The target is UPF0248 protein DRZ77_00245 from a Candidatus Woesearchaeota archaeon: MRLVDLLNKIRWDEHENEEDYEVWIYDRIAKKEKKIAFKMIANIGKSFIELIDSTEIPLHRIRKIVKRGEVVWEKRR

The starting binder is a nanobody (VHH): QVQLVESGGGLVQAGGSLRLSCTASGRTIRNFAVAWFRQAPGKERDRVSAIIVISGATWYHDSVKGRFTISRDNAKNTVYLQMNSLKPEDTAVYYCAARDLLSGDYGTDYQYWGQGTQVTVSS

A model of the two together, with the target as the first chain:
């Protein structure tokens, strides 16, 4: 499943609860992974996500998706 | 295809409170981000608060954080802005705006706007 398809499934599938999900990105400035609660995502675009504060995060910076502590998607390599 | 109507504006003394309402018709707001903007004369329109209706996540501009609270009532298709500890610098026309998140379009543009409600905070 493509990352964008998973993100849209989490948001719009009536059988999903987005409170279960975290998105992990690499923060180049902090030089570590940073987690974002899925609920803070406003728009899911083709190549980025936009947070409610208008921050845009390219999809290629997303390292993994975590559901209730379990990794359910991980960037290859 | 969505109409937004603001209400609850008025004149209030500094330190007072107002609650603004934004009621939508035409479609449920469940799939929308809803925001309150304000514009004082001669100033740019600024976003003061937003809510992602489906998740309940909220955002506040630093100038209103701790004083304003955005909330939703899905049954009434309405978003509220509770404004406490009002200051003269909060004086502005307040606009409710909505953007449809289901379309998958990116950008920050809000597609639907109310006509605005005046808030005046006197010294």
């Amino acid at each position: 499943m493509r990352l964008v398809d998973l993100l849209n499934k989490i948001r719009w599938d009536e059988h999903e609860n987005e409170e279960d999900y975290e998105v992990w990105i690499y923060d180049r400035i902090a030089k570590k992974e940073k987690k974002i609660a899925f609920k803070m995502i406003a728009n899911i675009g083709k190549s980025f996500i936009e947070l409610i504060d208008s921050t845009e995060i390219p999809l290629h910076r997303i390292r993994k998706i975590v559901k209730r502590g379990e990794v359910v998607w991980e960037k290859r390599r | 295809q969505v109409q937004l109507v603001e209400s609850g504006g008025g004149l209030v003394q500094a330190g007072g409170s107002l609650r603004l309402s934004c009621t939508a018709s035409g479609r449920t707001i469940r799939n929308f981000a809803v925001a309150w903007f304000r514009q004082a004369p001669g100033k740019e329109r600024d976003r003061v608060s937003a809510i992602i209706v489906i998740s309940g996540a909220t955002w506040y501009h630093d100038s209103v954080k701790g004083r304003f609270t955005i909330s939703r009532d899905n049954a009434k298709n309405t978003v509220y802005l509770q404004m406490n500890s009002l200051k003269p610098e909060d004086t502005a026309v307040y606009y409710c705006a909505a953007r449809d998140l289901l379309s998958g379009d990116y950008g920050t543009d809000y597609q639907y706007w109310g006509q605005g409600t005046q808030v005046t905070v006197s010294s």

The site includes target Arg11, Trp12 and Glu18, the stretch from Lys39 to Asn43, and Glu50, Ile52, Asp53 and Ser54. The nanobody meets it mainly through CDR2 and CDR3. Numbering is sequential along each chain and follows no antibody scheme. All structures and binding outcomes here are computational estimates, and none has been measured. Each variant is compared with its parent, the best design so far.

## Positions 102 and 109

In CDR3, Leu102 rests on target Trp12, while Asp109 has no steady target contact. What does p.Leu102Lys + p.Asp109Ala do?

Predicted binding is stronger, and this variant becomes the parent. Lys102 still lies against Trp12, probably using its hydrocarbon stem, and Ala109 gains no partner. The contacts do not explain the gain, and neither mutation can be credited alone.

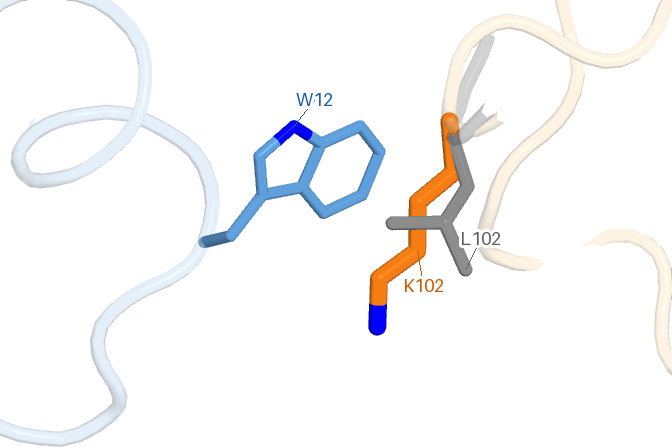
The p.Leu102Lys mutation beside target Trp12, with the old side chain gray, the new one orange and target residues blue. These views use one predicted model apiece and draw its polar contacts as dashes; the discussion ignores those that don't recur across predictions.

## Positions 51 and 54

In CDR2, Ile51 grazes target Ile52, and Ile54 sits against target Arg11 and Trp12. How does p.Ile51Phe + p.Ile54Tyr fare?

The modelled interface deteriorates sharply. Phe51 remains peripheral, while Tyr54 keeps Arg11 but trades Trp12 for target Glu18. Losing that nonpolar contact may matter, though Phe51 could also contribute.

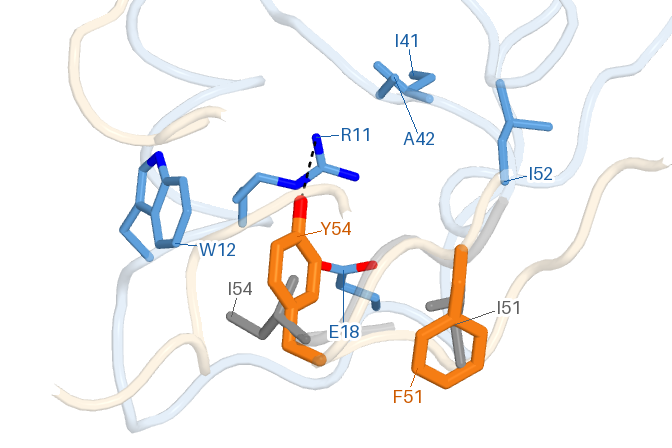
The p.Ile51Phe + p.Ile54Tyr pair with target Arg11, Trp12, Glu18 and Ile52.

## Tyrosine at 57

Ala57 in CDR2 nestles against target Lys39 and Met40. What follows from p.Ala57Tyr?

Predicted binding is much weaker. The binder cannot be placed reliably, so its new contacts are unknown. The ring probably needs more room than this spot offers.

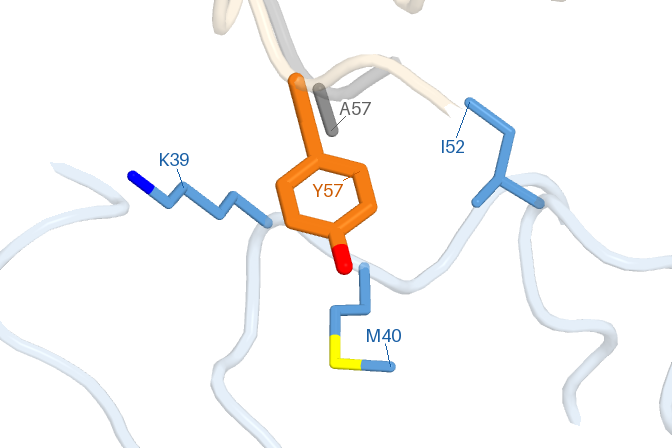
The p.Ala57Tyr mutation with target Lys39, Met40 and Ile52.

## Positions 57 and 102

The parent's Ala57 touches target Lys39 and Met40, and its Lys102 touches target Trp12. What about p.Ala57Arg + p.Lys102Arg?

This pair is expected to hurt greatly, and no dependable arrangement of the complex emerges. Crowding at 57 would fit the tyrosine result, but the effect of Arg102 cannot be separated.

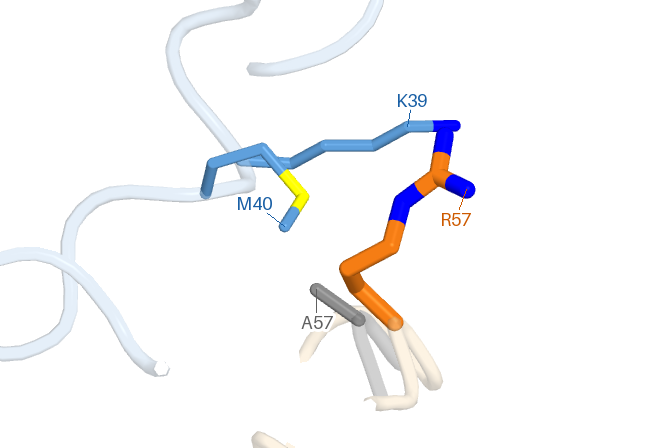
The p.Ala57Arg mutation beside target Lys39 and Met40.

## Positions 57 and 58

Next to binder Ala57, which meets target Lys39 and Met40, Thr58 brushes target Met40 and Ile52. How does p.Ala57Val + p.Thr58Tyr compare?

Predicted binding is far weaker, and the binder's placement is uncertain. Even valine's small branch may be too bulky at 57, although Tyr58 could be responsible instead.

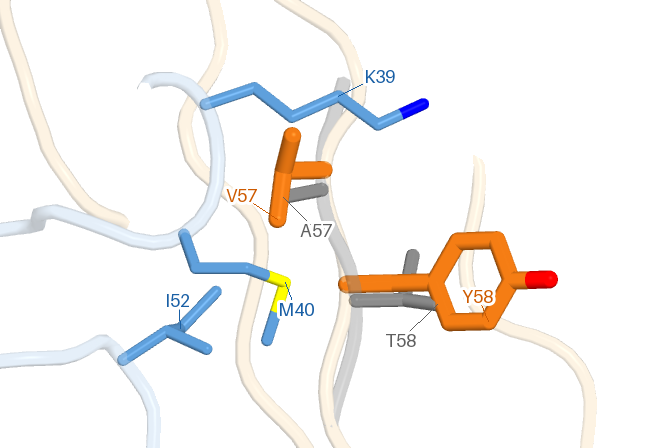
The p.Ala57Val + p.Thr58Tyr pair with target Lys39, Met40 and Ile52.

## Asparagine at 99

Arg99 in CDR3 forms a salt bridge with target Glu50. What happens with p.Arg99Asn?

The modelled interface deteriorates badly. Short, neutral Asn99 finds no steady partner, and binder Ile54 loses target Arg11. A new backbone hydrogen bond from binder Gly107 to target Asn43 apparently cannot replace the charge pair.

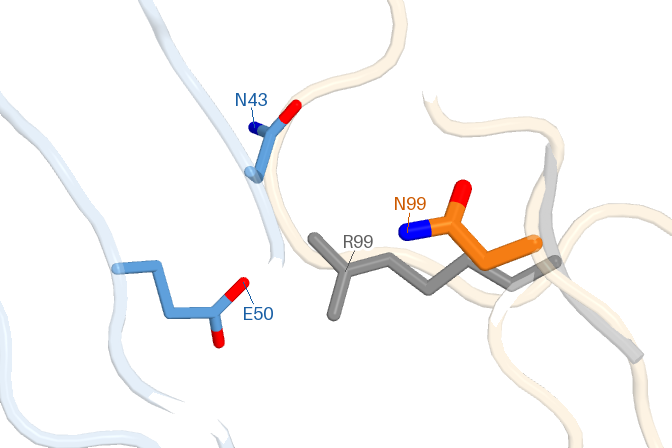
The p.Arg99Asn mutation with target Asn43 and Glu50.

## Histidine at 54

Binder Ile54 leans on target Arg11 and Trp12. What is the effect of p.Ile54His?

It is expected to hurt considerably. His54 keeps Arg11 and hydrogen-bonds to target Glu18, but leaves Trp12. Tyrosine made a similar trade, suggesting that nonpolar contact with Trp12 is worth more than reaching Glu18.

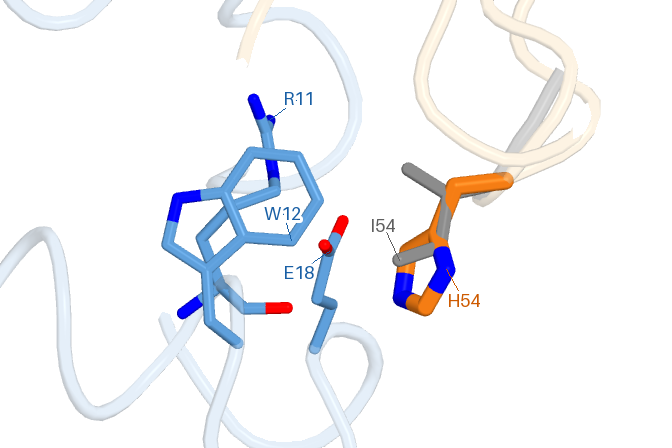
The p.Ile54His mutation among target Arg11, Trp12 and Glu18.

## Glycine at 55

Ser55 in CDR2 lies against target Lys39 and hydrogen-bonds to its backbone. Where does p.Ser55Gly lead?

Predicted binding is weaker. Gly55 only skims target Glu18. Losing the hydroxyl and its hydrogen bond is the likely cost, perhaps along with a looser loop.

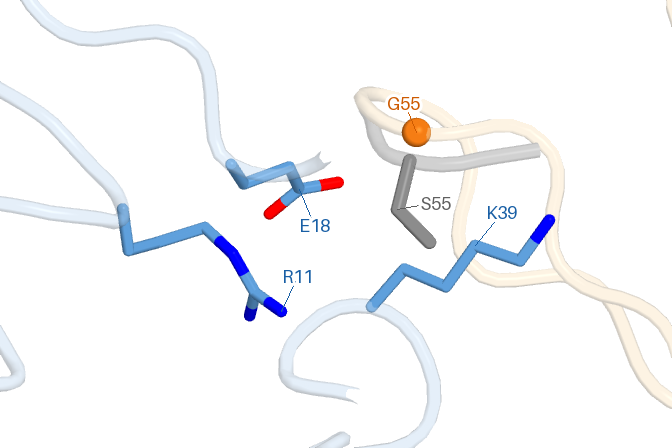
The p.Ser55Gly mutation with target Arg11, Glu18 and Lys39.

## Glycine at 108

Thr108 in CDR3 makes no lasting contact with the target. How does p.Thr108Gly turn out?

The modelled interface improves, and Gly108 joins Lys102 and Ala109 in the parent. It has no steady partner either, so contacts offer no explanation. Glycine may let the loop adopt its bound shape with less strain.

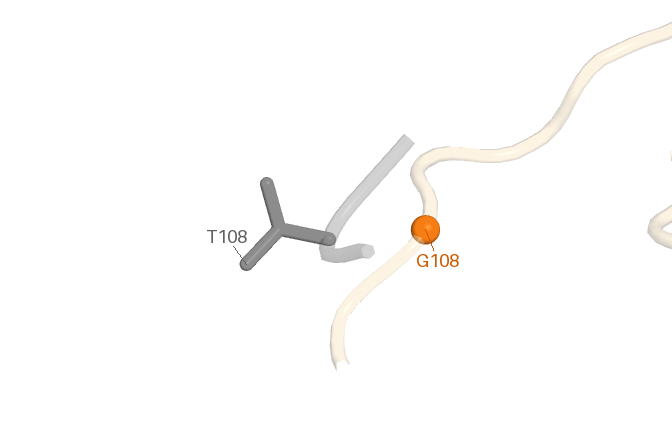
The p.Thr108Gly mutation, with the old binder overlaid on the new pose and no target residue near enough to draw.

## Valine at 101

Leu101 in CDR3 spans target Trp12 and Ala42. What comes of p.Leu101Val?

Predicted binding becomes much weaker. Val101 retains Trp12 but loses Ala42. Being one carbon shorter, it seems unable to cover both parts of this nonpolar patch.

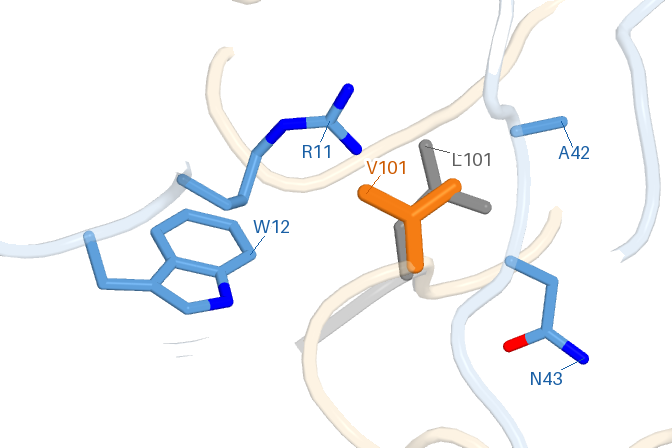
The p.Leu101Val mutation with target Arg11, Trp12, Ala42 and Asn43.

## Tryptophan at 55

The parent's Ser55 touches target Lys39 and bonds to its backbone. What does p.Ser55Trp bring?

The mutation is expected to hurt severely, and it leaves no trustworthy model of the contacts. Tryptophan probably both forfeits serine's hydrogen bond, as glycine did, and crowds the site.

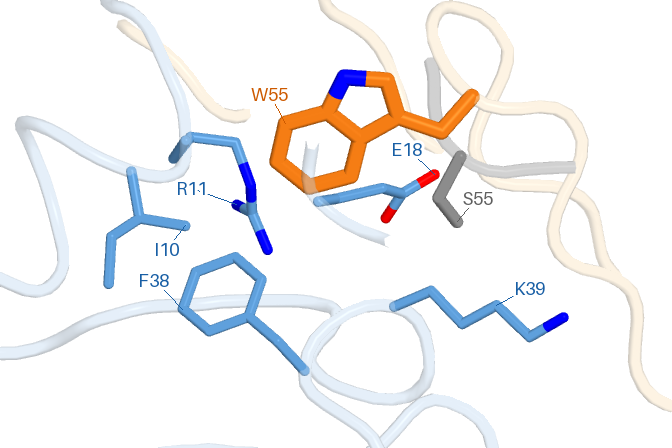
The p.Ser55Trp mutation near target Arg11, Glu18, Phe38 and Lys39.

## Proline at 102

Binder Lys102 lies along target Trp12. How does p.Lys102Pro perform?

The modelled interface deteriorates markedly. Yet Pro102 still touches Trp12, and binder Ser103 gains hydrogen bonds to target Asn43, so the contacts do not account for the loss. Proline's rigid backbone may strain CDR3.

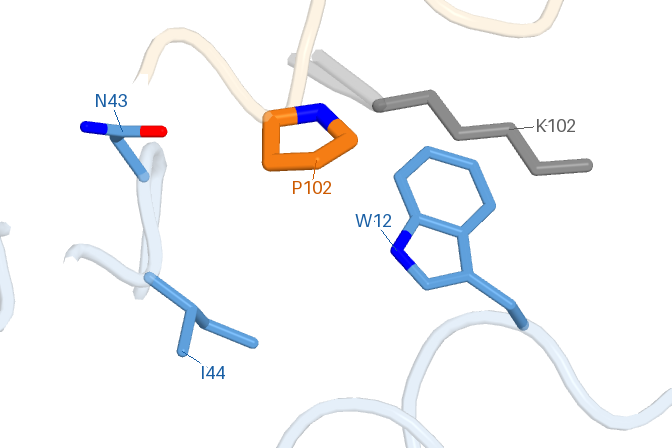
The p.Lys102Pro mutation with target Trp12, Asn43 and Ile44.

## Leucine at 33

Ala33 in CDR1 has no consistent target contact. What changes with p.Ala33Leu?

Predicted binding is stronger, and the mutation is carried forward. Leu33 reaches target Ile52, which binder Ala50, Ile52 and Trp59 already contact. The longer side chain likely fills a gap in this hydrophobic cluster.

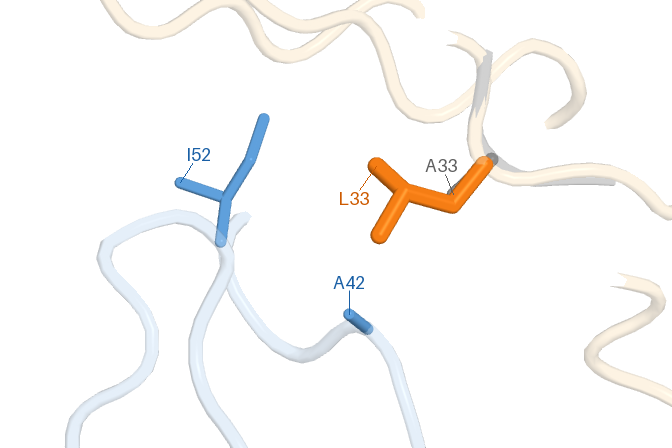
The p.Ala33Leu mutation with target Ala42 and Ile52.

## Positions 33 and 56

Binder Leu33 now meets target Ile52, while Gly56 in CDR2 just reaches target Lys39. What results from p.Leu33Trp + p.Gly56Trp?

The pair is expected to hurt substantially. Trp33 touches target Ala42, Glu50 and Ile52, but binder Ala50 loses target Ile52, and Trp56 finds no stable contact. Trp33 may overfill the cluster, or the CDR2 turn may need glycine.

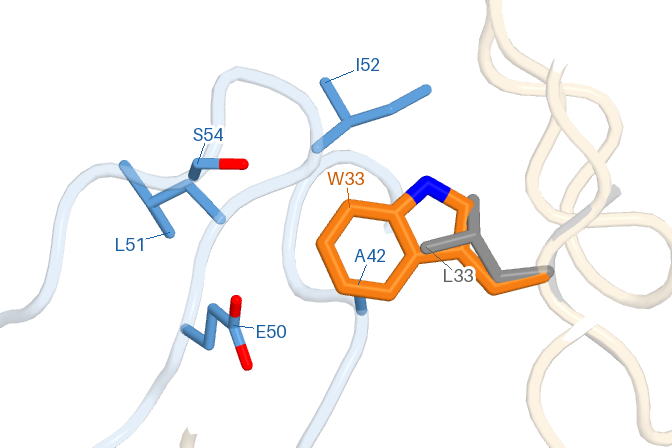
The p.Leu33Trp mutation with target Ala42, Glu50 and Ile52.

## Positions 51 and 56

Binder Ile51 and Gly56 lightly touch target Ile52 and Lys39, respectively. How does p.Ile51Arg + p.Gly56Asn do?

Predicted binding is far weaker. Arg51 lies against target Ile52 and hydrogen-bonds to its backbone and to target Ser54, while Asn56 has no steady partner. Meanwhile, binder Ala50 loses target Ile52, and binder Ile52 loses target Met40. Either mutation may distort CDR2 at the expense of hydrophobic packing.

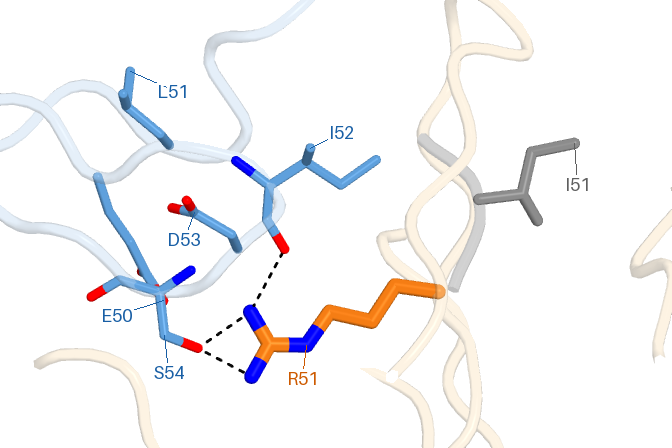
The p.Ile51Arg mutation beside target Glu50 through Ser54.

## Glycine at 57

Binder Ala57 sits against target Lys39 and Met40. What is the outcome of p.Ala57Gly?

Predicted binding is essentially unchanged, and the parent keeps alanine. Gly57 makes only glancing contact with target Lys39, Met40 and Ile52. Small size seems to matter more here than the methyl group's packing.

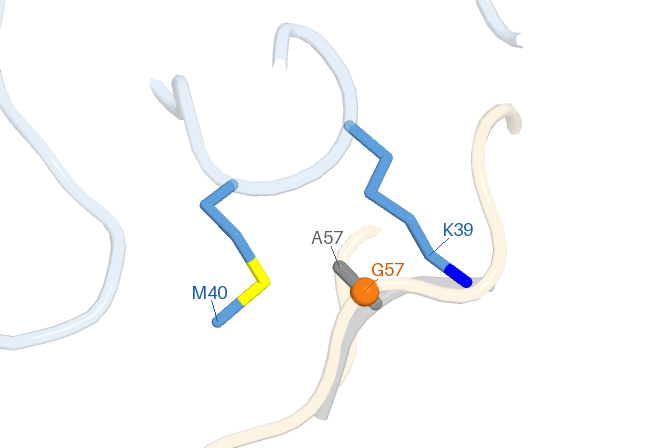
The p.Ala57Gly mutation with target Lys39 and Met40.

## The resulting design

The best design carries p.Ala33Leu + p.Leu102Lys + p.Thr108Gly + p.Asp109Ala: QVQLVESGGGLVQAGGSLRLSCTASGRTIRNFLVAWFRQAPGKERDRVSAIIVISGATWYHDSVKGRFTISRDNAKNTVYLQMNSLKPEDTAVYYCAARDLKSGDYGGAYQYWGQGTQVTVSS

Its predicted binding is much stronger than the starting nanobody's, and its interface is modelled with confidence.

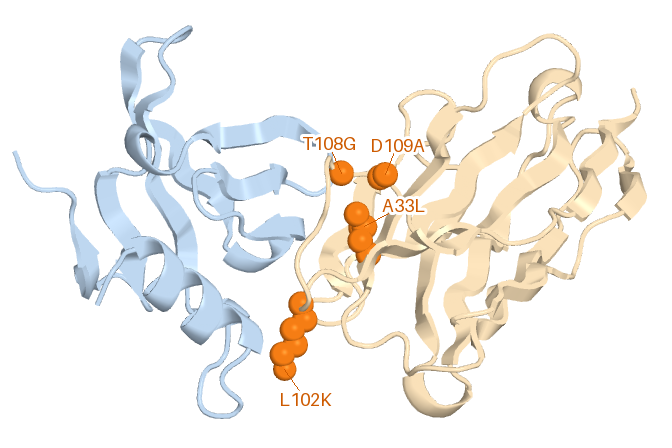
The whole final complex, with the target pale blue, the binder pale orange and the mutated side chains as orange spheres.

## What the predictions favor

The predictions favor close nonpolar packing on two target patches. Target Trp12 is covered by binder Asn31, Ile54, Leu101 and Lys102, with isoleucine preferred at 54 and leucine's reach at 101. Target Ile52 is surrounded by binder Leu33, Ala50, Ile52 and Trp59, with leucine preferred over alanine at 33.

The favored polar anchors are binder Arg99, paired with target Glu50, and binder Ser55, bonded to the backbone of target Lys39. Framework Arg47 also bonds to the backbone of target Ile52, but like binder positions 31, 50, 52 and 59, it is untested. Small residues suit the binder's loops: alanine or glycine at 57, and glycine at 108.

The predictions argue against bulk at binder positions 55 and 57, polar rings at 54, a shorter side chain at 101, proline at 102 and loss of the salt bridge. They tentatively favor keeping binder Ile51 and Gly56, which change only in paired mutations. In these models, new hydrogen bonds do not make up for disturbed hydrophobic packing.